A lone arginine near the end of a helix stands out in an otherwise uncharged site on this target, a bacterial 4-oxalocrotonate tautomerase domain-containing protein. The binder is a nanobody, numbered sequentially along its chain. All structures and outcomes here are computed, and none has been tested experimentally.

Target sequence: MIEFYCTVQEGCIPDSVRGSLEEAITQCCFSALGEDQGPVDIGWSEIPEGFGFRGGRPSTTSIVRGRIPDGCDTETRTKLLMSLGDEWCRITGAGKDEVLVAARDWSYKG

Starting nanobody: EVQLVESGGGVVQPGGSLRLSCVASRILSSLKFMAWYRQTPGNQRDWLATININGLTWYADSVKGRFTVSRDNAKNTVYLQMNSLRPEDTALYYCRDDIGGYWGQGTLVTVSS

Modelled complex:
């Protein structure tokens, strides 16, 4: 069981594009972790205009956070997260410092 | 604000082709997502195709394989190539800046024998 939660700026990700982002997240997970670790469950939320800031300015940053199976070593976690960031930027047109990707262990409480 | 002006609509026989153009008043390379929609009287606008700033494309099932969206940033223009046209493709066609929410005025396509 793998979970990802995407928090994006309101109006920045057209509905027509979201399926491709979900597929990209899923394929990155399969490539790095294996298909037998699925399914991959993906959720979305939006930050309304004026509700988020970064560096003293309105935020343009998306946050892609995951929970992945326990025991993922650093090299594998880095490969997963770097590929997710690259695919996110390719599909959305975001700059590399406009997405934050992270993943915690499934058993982590917090 | 961005102004969008569609052109290239007209009357064509079934099986024919048309290429629509959408000229943007802003530098197109700053617009992350451009899209085409169409509308028949009394109905909502239907999404057809999207192209992102990097040239990736998405299509509605109803037009996949027949329509192709492309962009030419040097001309600030997005195109919709429509092939194998059918009478049910008759509609007013709009381009849109999907992030900014700005619409063009539309160009009419009529497919009839």
């Amino acid at each position: 069981m793998i979970e990802f939660y995407c928090t994006v700026q309101e109006g920045c990700i057209p509905d027509s594009v979201r399926g491709s982002l979900e597929e990209a997240i899923t394929q990155c997970c399969f490539s790095a972790l294996g298909e037998d670790q699925g399914p991959v469950d993906i959720g979305w939320s939006e930050i309304p205009e004026g509700f988020g800031f970064r560096g003293g300015r309105p935020s343009t940053t998306s946050i892609v956070r995951g929970r992945i199976p326990d025991g993922c070593d650093t090299e594998t976690r880095t490969k997963l997260l770097m590929s997710l960031g690259d695919e996110w930027c390719r599909i959305t047109g975001a700059g590399k410092d406009e997405v934050l990707v992270a993943a915690r262990d499934w058993s982590y409480k917090g | 604000e961005v102004q969008l002006v569609e052109s290239g609509g007209g009357v064509v026989q079934p099986g024919g082709s048309l290429r629509l153009s959408c000229v943007a008043s802003r530098i197109l390379s700053s617009l992350k997502f451009m899209a085409w929609y169409r509308q028949t009287p009394g109905n909502q606008r239907d999404w057809l195709a999207t192209i992102n700033i990097n040239g990736l494309t998405w299509y509605a099932d109803s037009v996949k394989g027949r329509f192709t969206v492309s962009r030419d940033n040097a001309k600030n223009t997005v195109y919709l190539q429509m092939n194998s046209l059918r009478p049910e493709d008759t509609a007013l066609y709009y381009c849109r800046d999907d992030i900014g929410g700005y619409w063009g005025q539309g160009t009419l396509v009529t497919v009839s024998s």

That arginine, Arg90, shares a helix with Ile91 and Thr92, and the loop residues Gly93 and Ala94 follow. Ser16, Val17 and Ser20 lie on another helix, preceded by a loop carrying Gly11, Cys12 and Pro14. Each step makes replacements in the parent sequence, the best nanobody so far, and is compared with it.

The first step is D98E in CDR3, where the aspartate only grazes the target's Pro14. The predicted verdict is an improved binder. Glutamate brushes both Gly11 and Pro14, so its extra reach may help, though such light contacts explain little. D98E enters the parent sequence.

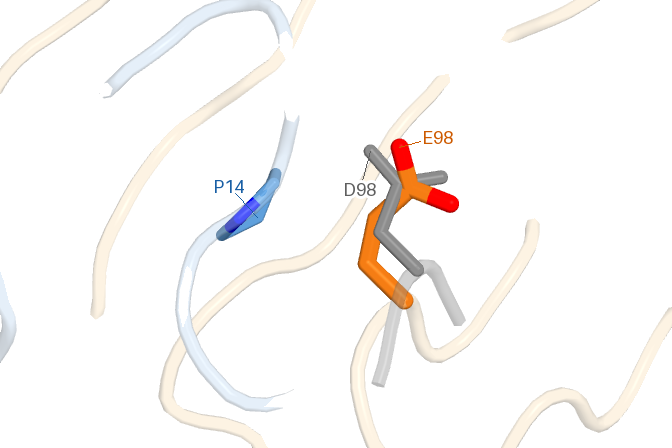
D98E beside Pro14, with the old side chain gray, the new one orange and target residues blue. The close-ups each come from a single predicted structure, whose polar contacts are dashed; the text goes by what most predictions agree on, which may be fewer bonds.

I53P changes a CDR2 isoleucine in light contact with the target's Gly93. Should it be adopted, the target is expected to be held more weakly. Proline skims Thr92 and Gly93, while the binder's Lys32 stops resting on Gly93. The rigid ring may distort the loop, and Ile53 stays.

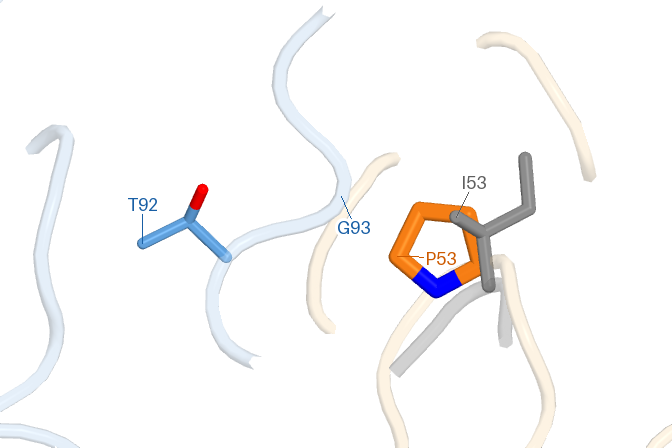
I53P near the target's Thr92 and Gly93.

L31I and K32R come together in CDR1. Leu31 has no lasting target contact, while Lys32 lies against Gly93 and forms a salt bridge with the target's Glu98. The pair makes predicted binding stronger. Ile31 also makes no lasting contact, and Arg32 gives up the salt bridge but covers both Gly93 and Ala94. Its broad guanidinium group may suit this loop, although the credit cannot be divided. Both replacements join the parent sequence.

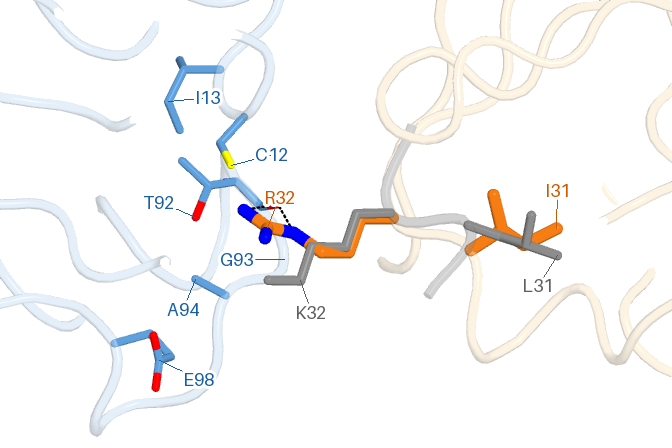
L31I and K32R with the target's Gly93, Ala94 and Glu98.

F33M replaces the CDR1 ring that sits against the target's Pro14, Val17 and Thr92. Following this change, modelled binding is far poorer than the parent's. Methionine reaches the same residues, and the binder's Ile99 picks up contact with Pro14. A flexible chain probably fills the space less well than a flat ring, so Phe33 is kept.

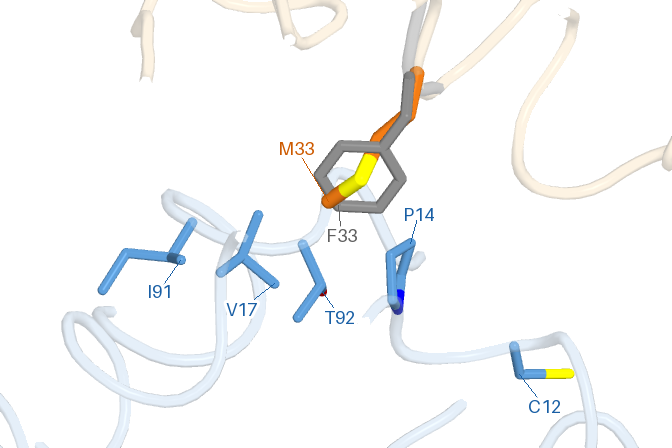
F33M among the target's Pro14, Val17 and Thr92.

Next is L56D in CDR2, where leucine leans on the target's Arg90 and Ile91. The computed verdict is a severely impaired binder. Aspartate forms a salt bridge with Arg90 but loses the nonpolar contacts, and the charge pair apparently cannot make up for them. Leu56 remains.

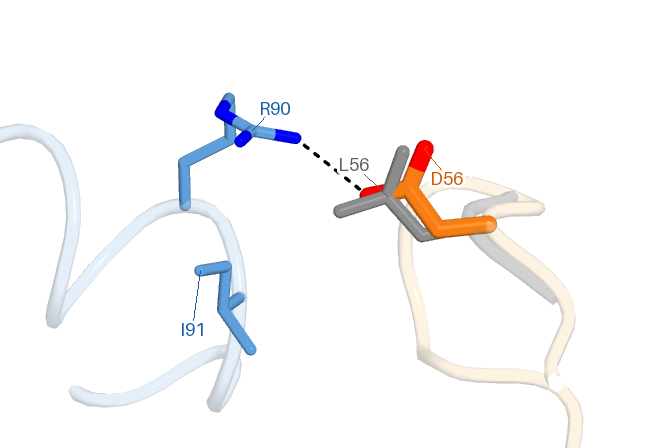
L56D beside the target's Arg90 and Ile91.

N54L and I99F alter an asparagine that hydrogen-bonds to the backbone of the target's Arg90 and a CDR3 isoleucine that meets its Cys12. With both, the predicted hold is much weaker. Leu54 rests against Arg90 without the bond, Phe99 touches Cys12 and Thr60, and the binder's Arg32 leaves Ala94. Either the lost bond or the added bulk could be responsible, and neither replacement is kept.

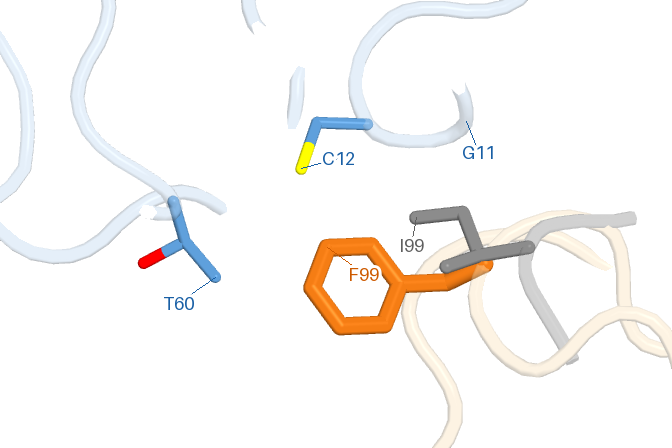
I99F with the target's Gly11, Cys12 and Thr60.

F33V is paired with W58K. Phe33 covers the target's Pro14, Val17 and Thr92, while Trp58 in CDR2 spans Val17, Ser20 and Ile91 and hydrogen-bonds to Ser20. Together they weaken predicted binding greatly. No reliable pose emerges, plausibly because both rings are gone, and the parent sequence stands.

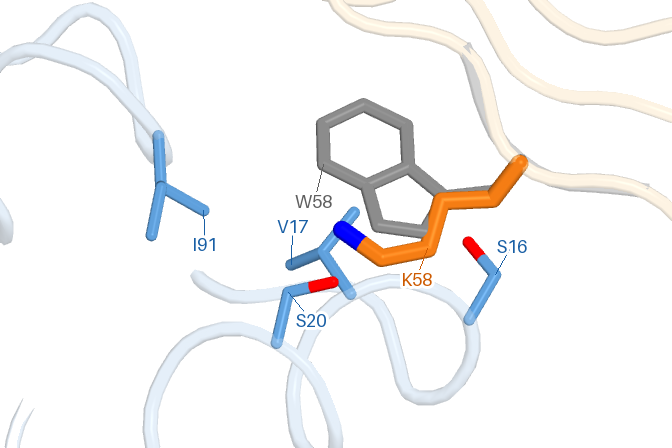
W58K laid onto the parent's pose, near the target's Val17, Ser20 and Ile91.

W58I changes only that tryptophan, which links the target's two helices. The target is then expected to be bound far less well. Isoleucine retains only Val17, and the binder also loses Arg32's contact with Ala94 and Asn54's bond to Arg90. Being nonpolar seems insufficient without the indole's breadth and hydrogen bond. Trp58 stays.

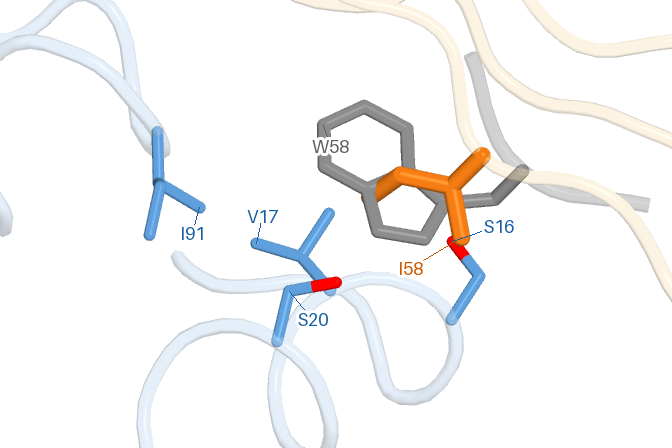
W58I facing the target's Ser16, Val17, Ser20 and Ile91.

N52S and L56M both fall in CDR2. Asn52 hydrogen-bonds to the backbone of the target's Arg90 and Ile91, the residues Leu56 lies against. The prediction is a badly impaired binder. Ser52 merely brushes Ile91, probably too short for the bonds, and Met56 keeps Ile91 but not Arg90. Either loss could matter, and the pair is dropped.

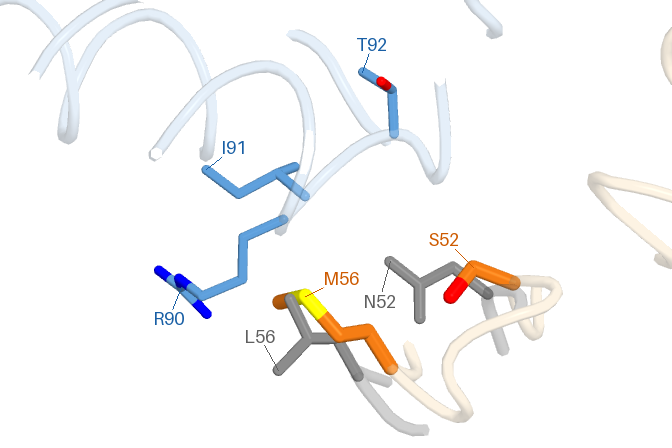
N52S and L56M along the target's Arg90, Ile91 and Thr92.

F33L with N54Q changes the ring over the target's Pro14 and the amide bonded to its Arg90 backbone. Should these be adopted, the modelled grip would be far looser. The variant has no dependable pose, so its contacts offer no explanation, and it is set aside.

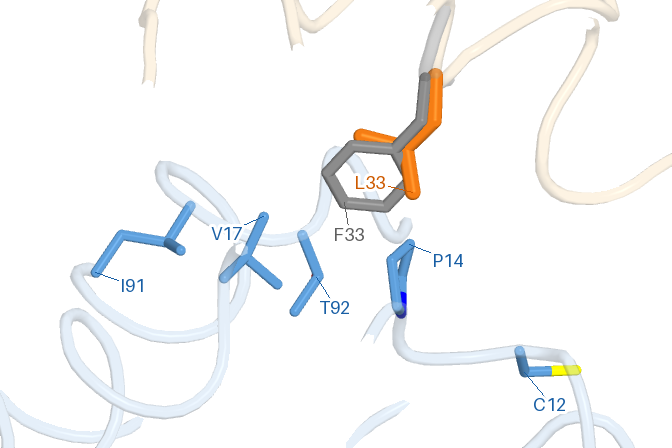
F33L laid onto the parent's pose, near the target's Pro14, Val17 and Thr92.

T50S removes a methyl group from the CDR2 threonine that hydrogen-bonds to the target's Ser16. This makes computed binding much weaker. Serine keeps only a faint contact with Ser16, although the binder's Ile99 gains Pro14. The methyl probably helps aim the hydroxyl, and Thr50 is retained.

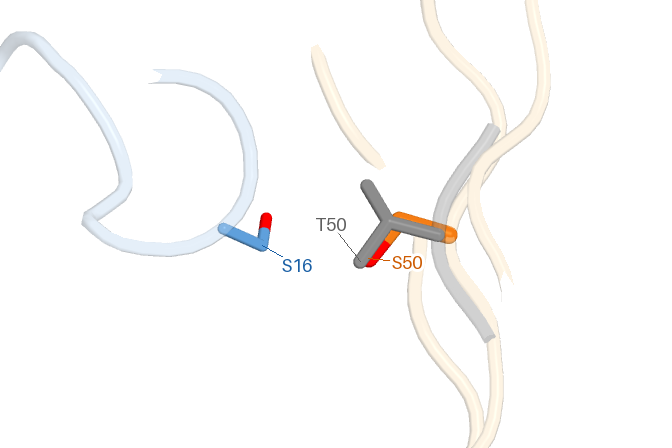
T50S beside the target's Ser16.

F33A trims the side chain covering the target's Pro14, Val17 and Thr92 to a methyl. Afterwards, predicted binding falls far below the parent's. No trustworthy pose is found, presumably because alanine leaves that space empty, and the parent sequence is unchanged.

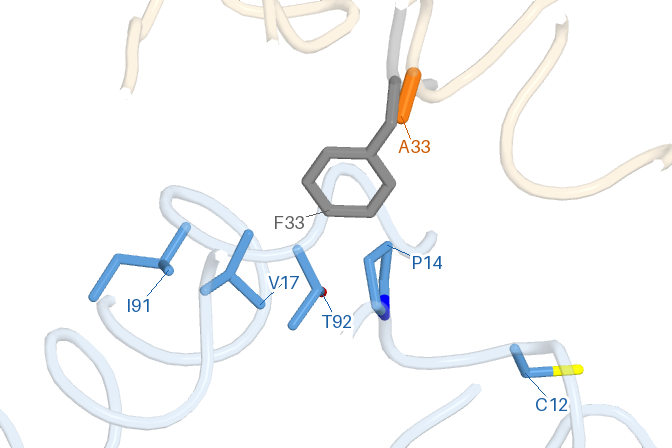
F33A with the target's Pro14, Val17 and Thr92.

R32S and L56E replace the arginine over the target's Gly93 and Ala94 and the leucine against its Arg90 and Ile91. The modelled verdict is a much poorer binder, with no settled pose. An acid at position 56 may again be unsuitable, but the shortened residue 32 could also contribute. Neither is carried forward.

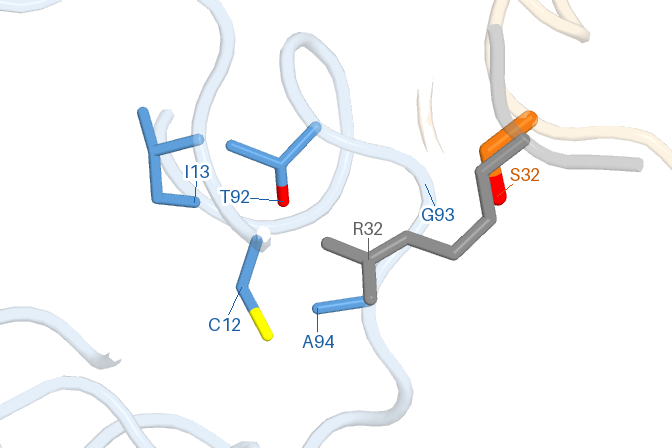
R32S near the target's Thr92, Gly93 and Ala94.

T50S returns with L56G, altering the binder's partner for Ser16 and its cover over Arg90 and Ile91. With these in place, the target is predicted to be held far more weakly. The pose shifts, Ser50 hardly reaches Ser16, Gly56 makes no lasting contact, and the binder's Trp58 no longer rests on Ser20. T50S is already costly alone, so glycine's share is uncertain. Both are discarded.

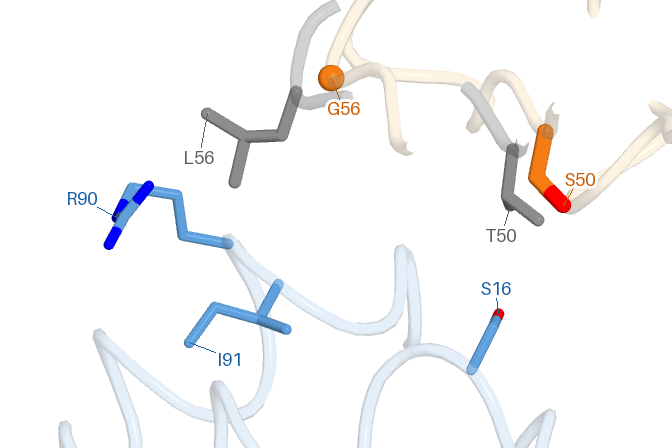
T50S and L56G with the target's Ser16, Arg90 and Ile91.

F33Y adds a hydroxyl to the ring that meets the target's Pro14, Val17 and Thr92. It makes expected binding far weaker. Tyrosine keeps those contacts, but the binder's Arg32 comes off Gly93. The space may be too snug or too nonpolar for a hydroxyl, and Phe33 stays.

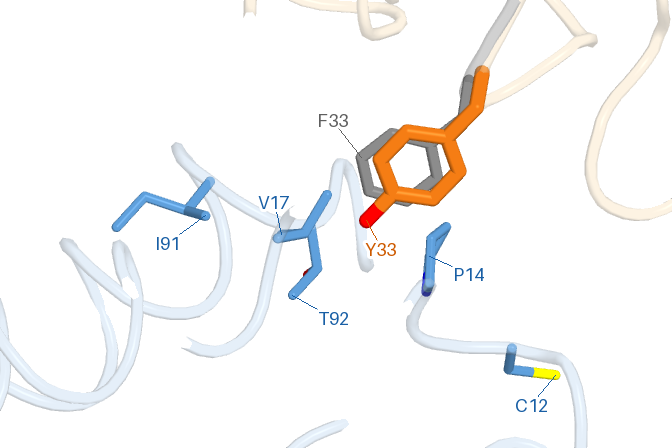
F33Y among the target's Pro14, Val17 and Thr92.

R32K and E98N change the binder's arginine over Gly93 and Ala94 and its glutamate grazing Pro14. Following these replacements, predicted binding is much worse than the parent's. Lys32 restores the salt bridge to the target's Glu98 and touches Gly93 but not Ala94, while Asn98 still grazes Pro14. These modest differences do not explain so large a drop. The pair is not kept.

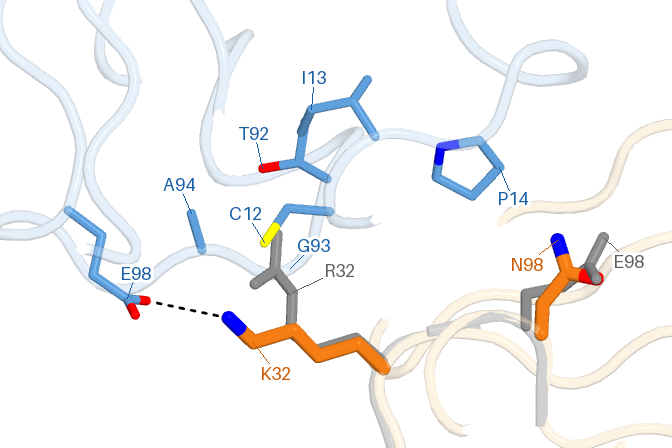
R32K and E98N with the target's Pro14, Gly93, Ala94 and Glu98.

F33L is now tried alone, at the ring against the target's Pro14, Val17 and Thr92. The computed verdict is a greatly impaired binder, without a credible pose. Branched leucine seemingly cannot stand in for a flat ring, which could by itself account for the result with N54Q. Phe33 remains.

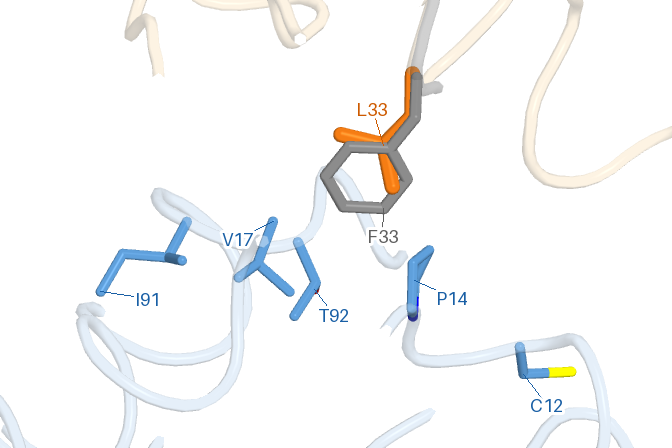
F33L with the target's Pro14, Val17 and Thr92.

R32G with F33L changes neighbouring CDR1 residues that together cover the target's Pro14, Val17, Thr92, Gly93 and Ala94. Should the pair be adopted, a far weaker hold is predicted. The pose is again unresolved, as with F33L alone, so little is learned about glycine. The parent sequence stands.

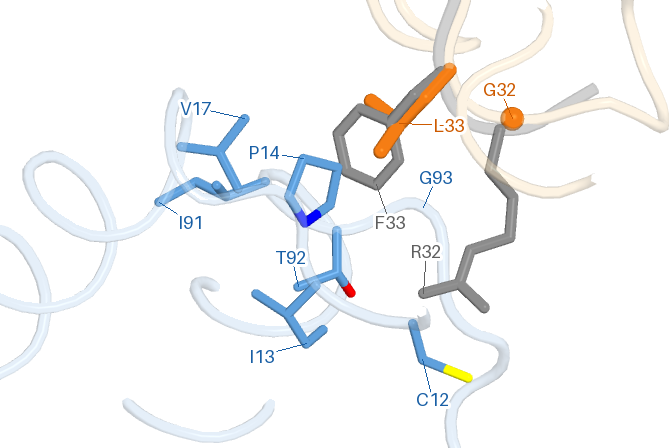
R32G and F33L laid onto the parent's pose, near the target's Pro14, Val17, Thr92 and Gly93.

The best design overall carries L31I, K32R and D98E. It is predicted to bind far better than the starting nanobody, with moderate confidence in the modelled interface.

Final nanobody: EVQLVESGGGVVQPGGSLRLSCVASRILSSIRFMAWYRQTPGNQRDWLATININGLTWYADSVKGRFTVSRDNAKNTVYLQMNSLRPEDTALYYCRDEIGGYWGQGTLVTVSS

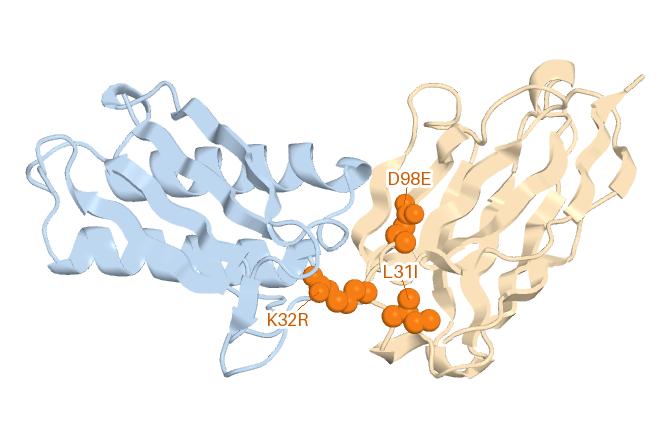
The final complex, with the target pale blue, the binder pale orange and side chains that differ from the start as orange spheres.

Against this target, the predictions favor a closely fitted nonpolar core edged by hydrogen bonds. The binder needs phenylalanine at 33 for the target's Pro14, Val17 and Thr92, tryptophan at 58 across Val17, Ser20 and Ile91, and leucine at 56 against Arg90 and Ile91. Threonine at 50 supplies the bond to Ser16. Asparagines at 52 and 54 bond to the backbone around Arg90, though neither is tested alone. At the rim, the favored residues are glutamate at 98 and arginine at 32, the latter gained together with isoleucine at 31. The binder's Ile99 meets Cys12, and its untested framework Trp47 meets Ser16.

The predictions argue against proline at 53, shrinking either core ring, and even close substitutes such as tyrosine at 33 or serine at 50. They also discourage trading nonpolar cover for a salt bridge: the target's Arg90 appears better met along its hydrocarbon stem and backbone than through its charge.